The target is an SIS domain-containing protein from Lactococcus.

Target sequence: MNAHKHILLKNFDLIDKEREMKVVQLMQRVKSVNFYALDQTGLLTKMYVKSLFALDDKFQFYEYQQEMKKKILSSSHEVFFFVSLSGETPSVLELAELAKSRNHKLISLTNLTENSLVQIADIPLYCLTQKEEVNGYDTTDKTPLLLVLQSLYYTYRGILHI

Starting minibinder: DDDDVEEFVALAKGLDKEELPKEAIEFLRKKGNPFADFLESNFDDDDISAPSLLRFYDSTKKNSPTNRKLAVAFIRFFILKD

Co-folded model of the target and the binder:
């Protein structure tokens, strides 16, 4: 319990309000904001995108790589938001490189590490997690992802004056 | 290189996180890491924070992966006290 509290408190210190405002202002200026993430990270991200969708239907979550690829190729000057704790997820990196080549703006959310996704992103966001595994299954506490996404939600809601 | 990062982590684990980490900054300086100069120039500011250091870190995308890993390690151990 105490270790979880300390990790969460450190994540609050990591939140960059200036950067979050820049992200939110970028989201406001574009026609669509398109999220992609896999597995448990994808489930948590999708849940949060549904909350954003209630505020504005420009927020979309893409579960499948090929659907995201189609969106990237059929549009220009949109925002693509990739969530990957390692920053090394192959399908995420492939889509991020493709989106970059199409002059889209890229936002990333990863652990605070030097990673490939951060190198591609226009605006990197960070959280702190501690890798944990039971029987080969990833049991890493992903509450830090939620803290960052929730902070962005309220920041976006704030510029809408609601 | 990865050996440098492991050496830095071992150093950091032995240091008192409540004091100015001069030994850690000197390690970064010896490696030519621009974070050392930034830290020394800005430590008189009461507002040195994880966000401000991360903004500087992100501005150094051209630096070697090892130098960027060292900067991340510094932020985690001495600013976030991880």
């Amino acid at each position: 319990m105490n270790a979880h509290k300390h990790i969460l408190l450190k994540n609050f210190d990591l939140i960059d309000k200036e950067r979050e405002m820049k992200v939110v202002q970028l989201m406001q200026r574009v026609k669509s904001v398109n999220f992609y993430a896999l597995d448990q990270t994808g489930l948590l991200t999708k849940m949060y995108v549904k909350s954003l969708f209630a505020l504005d239907d420009k927020f979309q979550f893409y579960e499948y790589q090929q659907e995201m690829k189609k969106k990237i190729l059929s549009s220009s000057h949109e925002v693509f938001f990739f969530v990957s704790l390692s920053g090394e997820t192959p399908s995420v990196l492939e889509l991020a490189e493709l989106a970059k080549s199409r002059n889209h703006k890229l936002i990333s959310l990863t652990n605070l590490t030097e990673n490939s996704l951060v190198q591609i992103a226009d605006i990197p966001l960070y959280c702190l997690t501690q890798k944990e595994e039971v029987n080969g299954y990833d049991t890493t506490d992903k509450t830090p992802l939620l803290l960052v996404l929730q902070s962005l939600y309220y920041t976006y809601r704030g510029i809408l004056h609601i | 290189d990865d050996d440098d990062v492991e050496e830095f982590v071992a150093l950091a684990k032995g240091l008192d996180k409540e004091e100015l980490p001069k030994e850690a900054i000197e390690f970064l300086r010896k490696k030519g890491n621009p974070f050392a100069d930034f830290l020394e120039s800005n430590f008189d500011d009461d507002d040195i924070s994880a966000p401000s250091l991360l903004r500087f870190y992100d501005s150094t995308k051209k630096n070697s992966p090892t130098n960027r890993k060292l900067a991340v390690a510094f932020i985690r151990f001495f600013i976030l006290k991880d």

All structures and outcomes here are computed predictions, not measurements, and real binding may differ.

Q: The binder's Leu54 rests against the target's Leu14, Leu112 and Tyr126, while Asp58 forms a salt bridge with target Arg19 and a hydrogen bond with Tyr126, and Lys69 touches target Glu114. What happens with L54F, D58N and K69L?

A: The variant scores far below the starting design and cannot be placed reliably on the target. A bulkier ring or the loss of charge opposite Arg19 could be responsible, but the trial does not separate the substitutions.

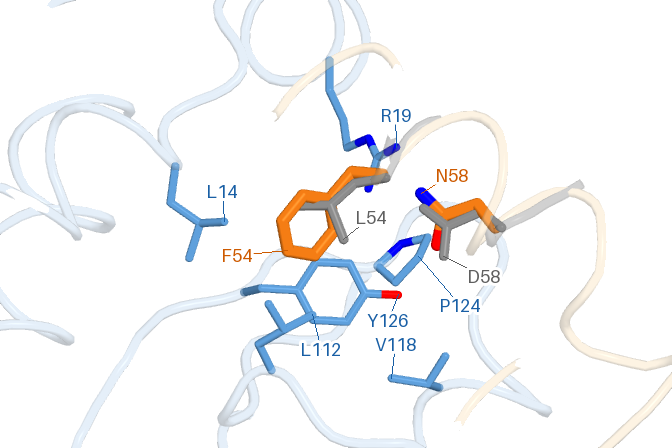
L54F and D58N overlaid on the earlier pose near target Leu14, Arg19, Leu112 and Tyr126, with old side chains gray, new ones orange and target residues blue. Only one of the repeated predictions is pictured each time, with dashes for its possible hydrogen bonds; the text goes by what most predictions agree on, which may be fewer bonds.

Q: Binder Ala50 touches target Leu14, Arg55 forms salt bridges with target Asp16 and Glu18, and Lys69 meets target Glu114. How do A50K, R55F and K69R fare?

A: The modelled interaction gets much weaker, with no dependable binding position, so the starting design stays. Phenylalanine cannot pair with the two acids, which may be part of the reason.

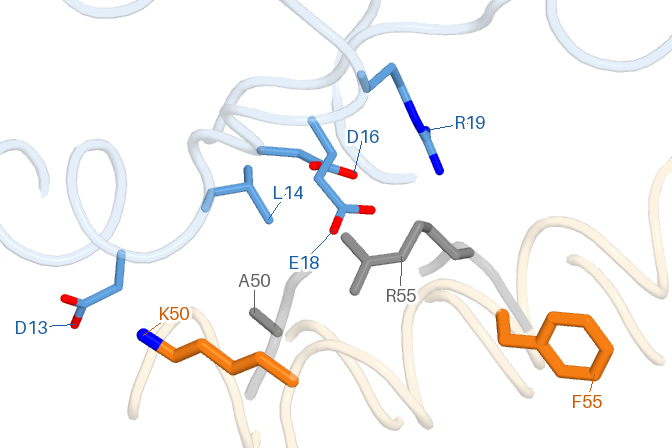
R55F and A50K overlaid on the earlier pose near target Leu14, Asp16 and Glu18.

Q: Asp47 sits in a binder loop and makes no consistent contact with the target. What does reversing its charge with D47K do?

A: It scores above the starting design and is carried forward. Lys47 makes no lasting contact either, though binder Arg76 gains a hydrogen bond to target Asn111. A positive charge may suit this acid-rich site from a distance, but no direct contact explains the gain.

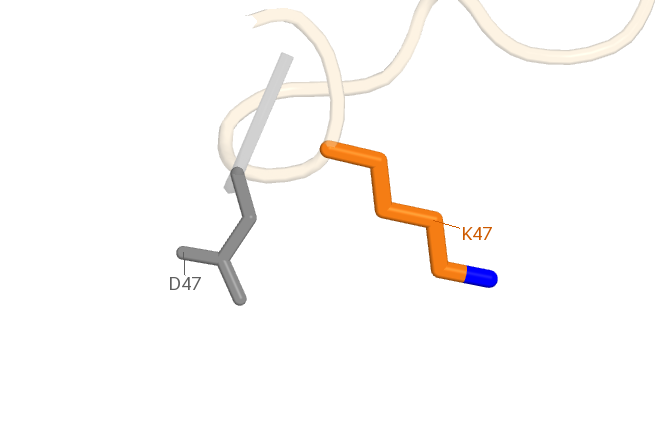
D47K, with no target residue near enough to draw.

Q: What about P51H, L54D and R68K? Binder Pro51 touches target Asp16, Leu54 covers the target's Leu14, Leu112 and Tyr126, and Arg68 forms a salt bridge with target Glu114.

A: This trial scores far below the best design so far, and its placement is uncertain. Putting a charged aspartate against a hydrophobic patch is probably costly, though either of the other substitutions could contribute.

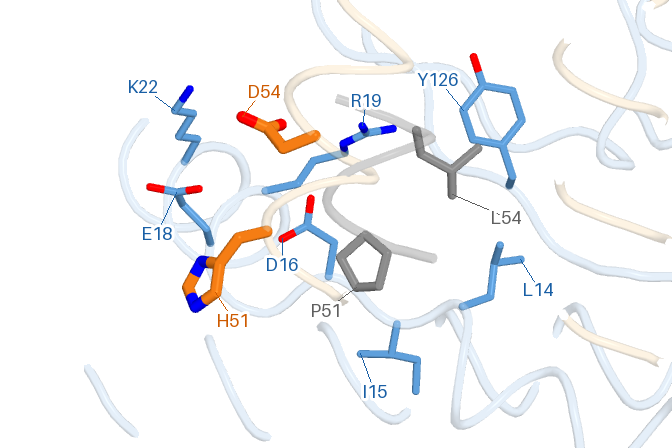
L54D and P51H overlaid on the earlier pose near target Leu14, Asp16 and Tyr126.

Q: Ile79, in the binder's fifth helix, lies against target Lys10, Leu14 and Leu128. What follows from I79N alone?

A: A much weaker modelled interaction. Asn79 only grazes those residues and target Asp13, while binder Asp58, Lys61 and Leu80 also lose contacts. A hydrophobic side chain here seems to help seat the wider interface.

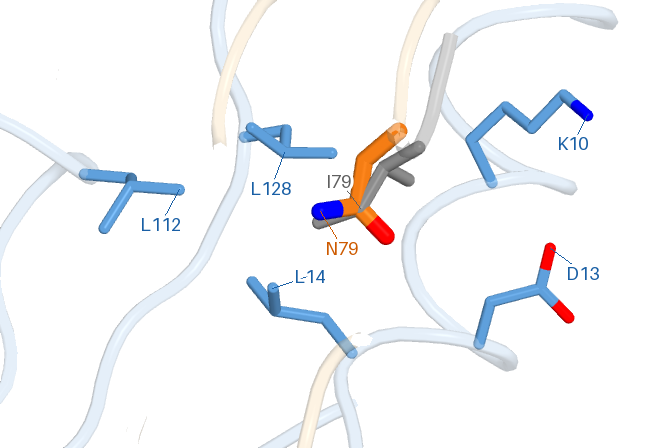
I79N beside target Lys10, Asp13, Leu14 and Leu128.

Q: Binder Arg55 and Arg68 pair with target acids, while Leu80 touches target Ile7 and Lys10 and hydrogen-bonds through its backbone to target His6. Where do R55K, R68H and L80Y land?

A: They score far below the best design so far. No reliable complex emerges, so contacts cannot show why. Shortening both arginines may put their acidic partners out of easy reach.

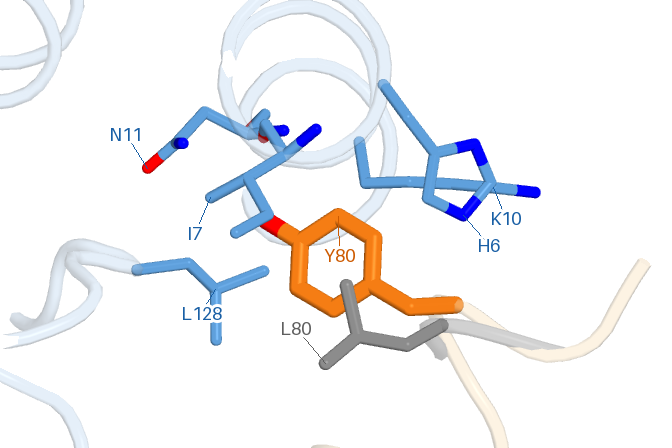
L80Y overlaid on the earlier pose near target His6, Ile7 and Lys10.

Q: Binder Arg76 hydrogen-bonds to target Asn111 and the backbones of Leu112 and Thr129, and lies along Leu112 and Leu128. Binder Pro51 and Lys69 touch target Asp16 and Glu114, respectively. What comes of P51M, K69V and R76L?

A: The modelled interaction weakens sharply, leaving the binder's position unresolved. Leucine cannot supply arginine's side-chain hydrogen bonds, a plausible cause that is not tested alone.

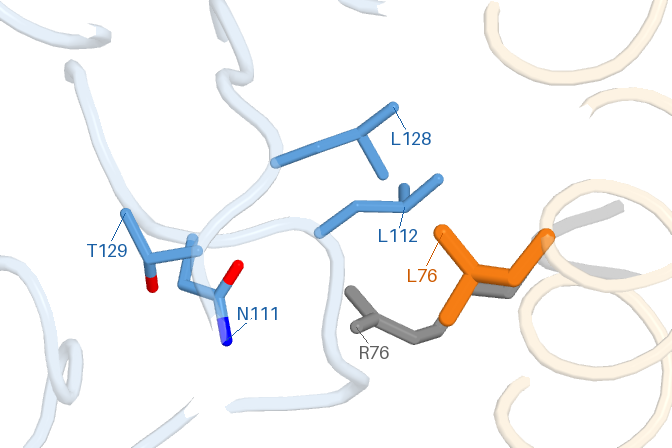
R76L overlaid on the earlier pose near target Asn111, Leu112, Leu128 and Thr129.

Q: Binder Tyr57 hydrogen-bonds to target Glu114 and touches Tyr126, and binder Arg55 and Arg68 hold their salt bridges. How does the design respond to R55K, Y57H and R68I?

A: It scores far below the best design so far. His57 hydrogen-bonds to target Tyr126, but Lys55 pairs only with target Glu18, and Ile68 touches Glu114 without a salt bridge. The missing charge pairs, along with packing lost elsewhere, probably outweigh the gains.

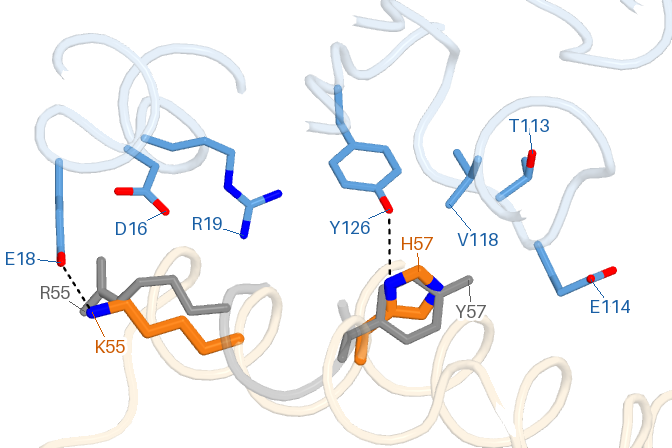
Y57H and R55K beside target Asp16, Glu18, Glu114 and Tyr126.

Q: In the binder's fourth helix, Pro51 touches target Asp16, Ser52 has no regular partner, and Tyr57 meets target Glu114 and Tyr126. What is the effect of P51V, S52R and Y57F?

A: The modelled interaction gets stronger, and all three are kept. Val51 still touches Asp16, and Arg52 finds no regular partner. Phe57 gives up the hydrogen bond but nestles against target Leu112, Glu114 and Tyr126, while binder Lys61 shifts a hydrogen bond from the backbone of target Val118 to that of Gln119. The ring at 57 may matter more than its hydroxyl, though no single substitution can take the credit.

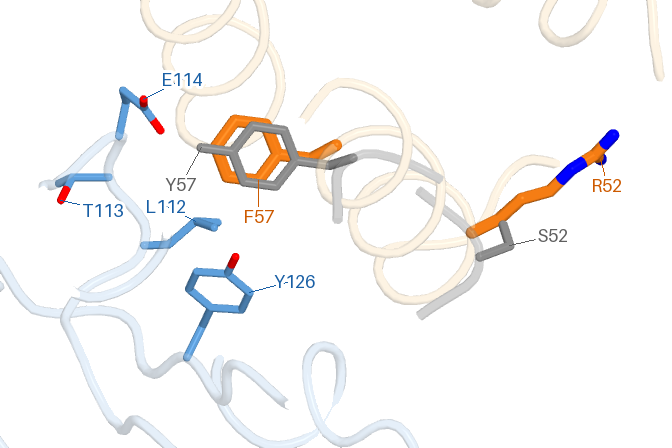
Y57F and S52R with target Leu112, Thr113, Glu114 and Tyr126.

Q: Binder Val51 and Phe57 make the contacts just described, and Lys61 reaches from a loop to the backbones of target Gln119 and Ala121. What do V51L, F57G and K61Q do?

A: Together they score far below the best design so far, with no trustworthy placement. Glycine removes the ring and tends to destabilize helices, and glutamine may be a poorer partner for the target backbone.

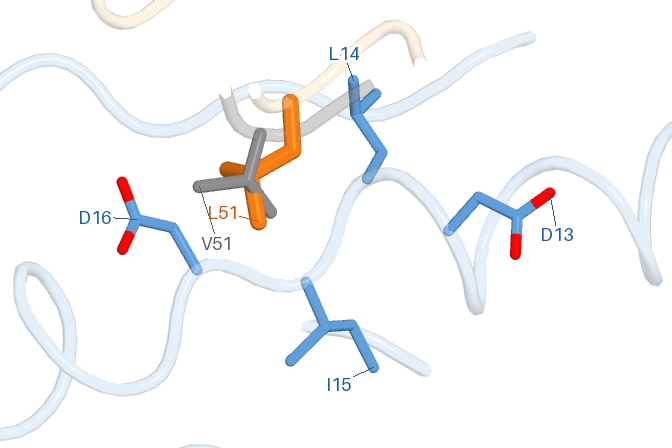
V51L beside target Asp13, Leu14, Ile15 and Asp16.

Q: Binder Asp58 bonds to target Arg19 and Tyr126, Val72 sits against target Leu112 and Thr113, and Leu80 against target Ile7 and Lys10. What if all become aromatic, through D58Y, V72F and L80Y?

A: The modelled interaction becomes far weaker, and the arrangement of the complex is unclear. The rings may crowd the interface, and tyrosine cannot replace the salt bridge to Arg19.

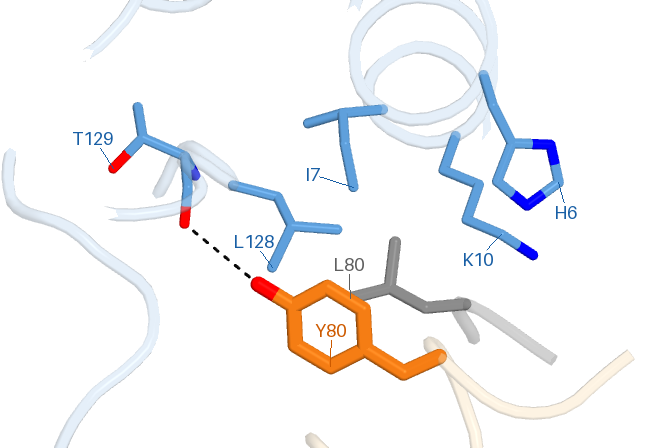
L80Y beside target His6, Ile7, Lys10 and Leu128.

Q: Binder Arg68 lies along target Glu114 and pairs with its charge. How does R68K do by itself?

A: It scores far below the best design so far. Lys68 still touches Glu114 but loses the salt bridge and hydrogen-bonds to target Gln119, while binder Lys61 loses its own hold on Gln119. Positive charge alone appears insufficient: arginine's reach and broad, flat tip probably matter. This may also help explain the earlier trials that replace Arg68.

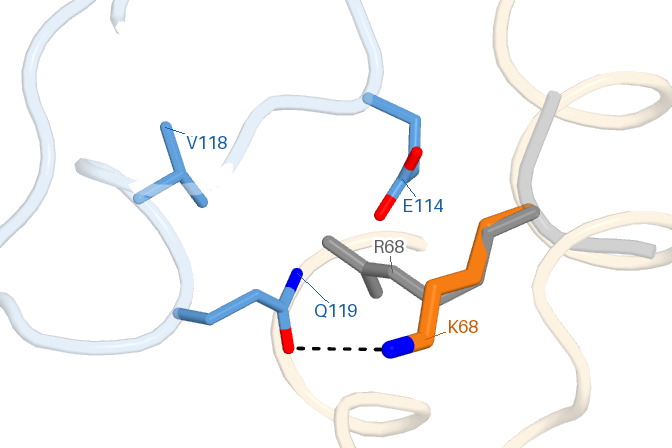
R68K beside target Glu114, Val118 and Gln119.

Q: Binder Ala50 now touches target Asp13 and Leu14, Arg68 pairs with target Glu114, and Leu80 meets target Ile7 and Lys10. What results from A50R, R68I and L80F?

A: The modelled interaction is much weaker, and the binder has no settled position. Losing Arg68 could be enough, so this says little about the other two substitutions.

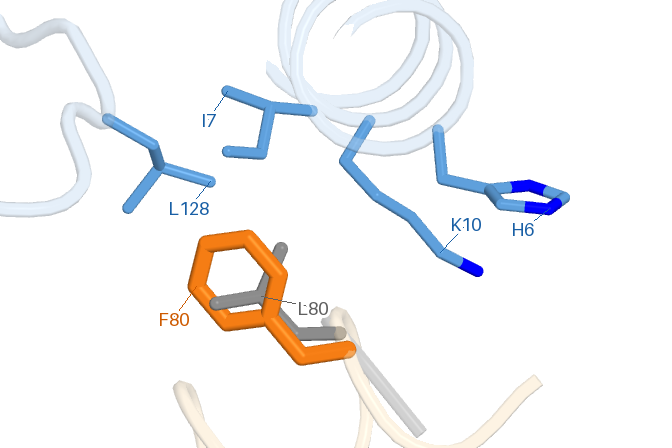
L80F beside target His6, Ile7, Lys10 and Leu128.

Q: And R55D, K69L and L80M? Binder Arg55 bridges target Asp16 and Glu18, Lys69 touches target Glu114, and Leu80 contacts target His6, Ile7 and Lys10.

A: This variant scores far below the best design so far. Leu69 and Met80 preserve the old contacts. Asp55 pairs with target Arg19 but loses both original salt bridges and sits near the like charge of Asp16, making the charge reversal the likeliest cause.

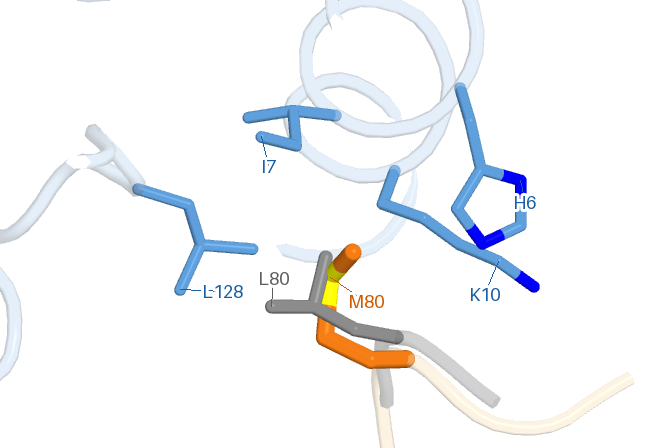
L80M beside target His6, Ile7, Lys10 and Leu128.

Q: The binder's own Asp16, in a loop, and Phe35, in its third helix, have no consistent target contacts, whereas Leu54 touches target Leu14, Leu112 and Tyr126. What happens with D16S, F35M and L54V?

A: The result scores above the best design so far, and all three carry forward. Ser16 and Met35 stay off the interface, and Val54 keeps Leu112 and Tyr126 but leaves Leu14. Binder Lys61 regains the backbone of target Val118, while Phe57 loses target Leu112. A smaller hydrophobic residue may let the helix settle differently, though the other substitutions could act through the fold.

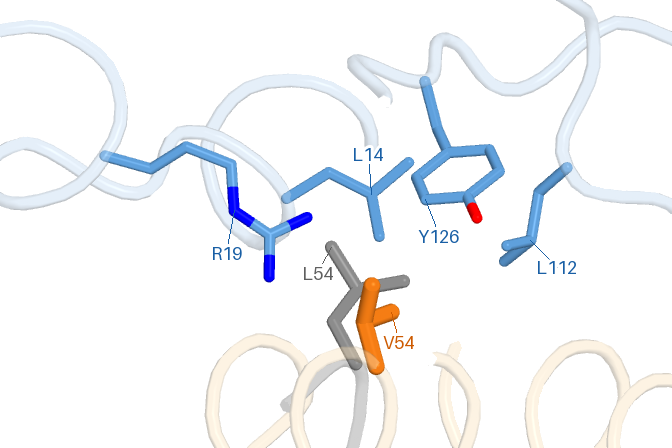
L54V beside target Leu14, Arg19, Leu112 and Tyr126.

Q: Lys30, Glu40 and Ala71, in the binder's second, third and fifth helices, have no lasting target partners. How do K30E, E40S and A71Q compare?

A: They score about level with the best design so far and are not kept. None of the new side chains engages the target, which probably explains the tie.

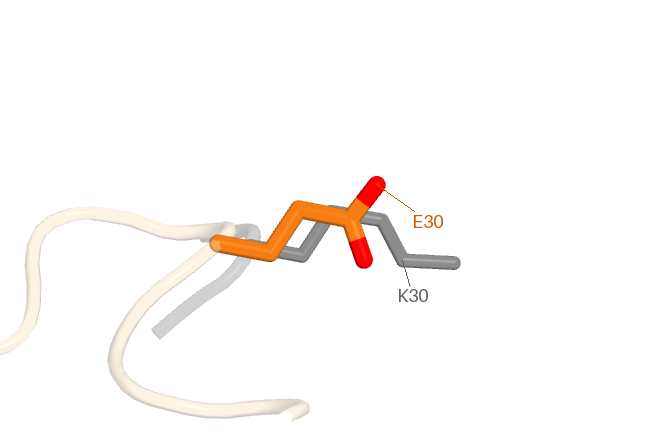
K30E, with no target residue near enough to draw.

Q: Pro21, in the binder's second helix, also lies off the interface. What does P21I do?

A: The modelled interaction is essentially unchanged, and proline stays. Ile21 makes no regular target contact either, and the fold appears to tolerate it.

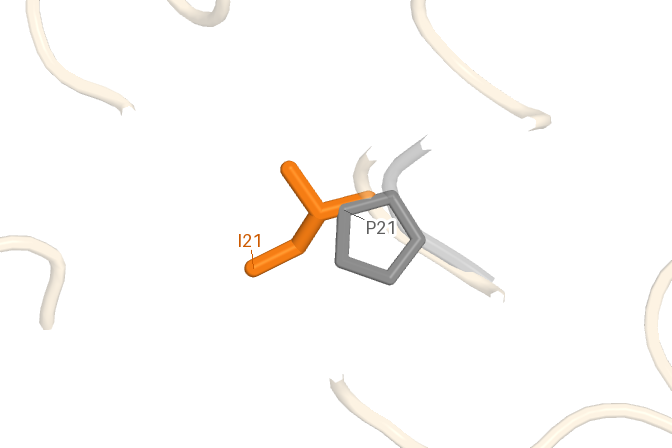
P21I, with no target residue within drawing range.

The best design overall carries D16S, F35M, D47K, P51V, S52R, L54V and Y57F. It scores far above the start, and its interface is predicted with confidence.

Final sequence: DDDDVEEFVALAKGLSKEELPKEAIEFLRKKGNPMADFLESNFDDDKISAVRLVRFFDSTKKNSPTNRKLAVAFIRFFILKD

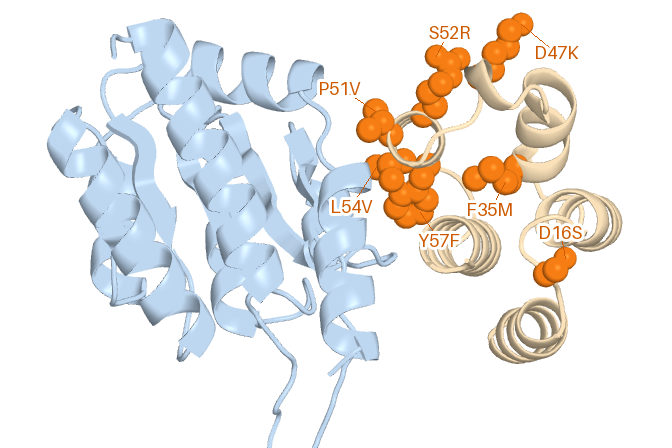
The final complex, with the target pale blue, the binder pale orange and side chains that differ from the start as orange spheres.

The predictions favor a binder whose fourth and fifth helices combine hydrophobic packing with well-placed charges. Binder Val54, Phe57 and Val72 cover the target surface around Leu112 and Tyr126, Ile79 and Leu80 cover target Ile7, Lys10 and Leu128, and compact Ala50 and Val51 meet target Asp13 and Asp16. Around them, the favored side chains are arginine at 55 for target Asp16 and Glu18, aspartate at 58 for target Arg19, arginine at 68 for target Glu114, and lysine at 61 and arginine at 76 for hydrogen bonds to the target backbone.

Single substitutions give the clearest guidance: keep arginine at 68, keep 79 hydrophobic, and prefer lysine to aspartate at 47. With less certainty, since these substitutions come in groups, the predictions disfavor an acid at 54 or 55, glycine at 57, leucine at 76, and aromatic rings at 54, 55, 58, 72 or 80.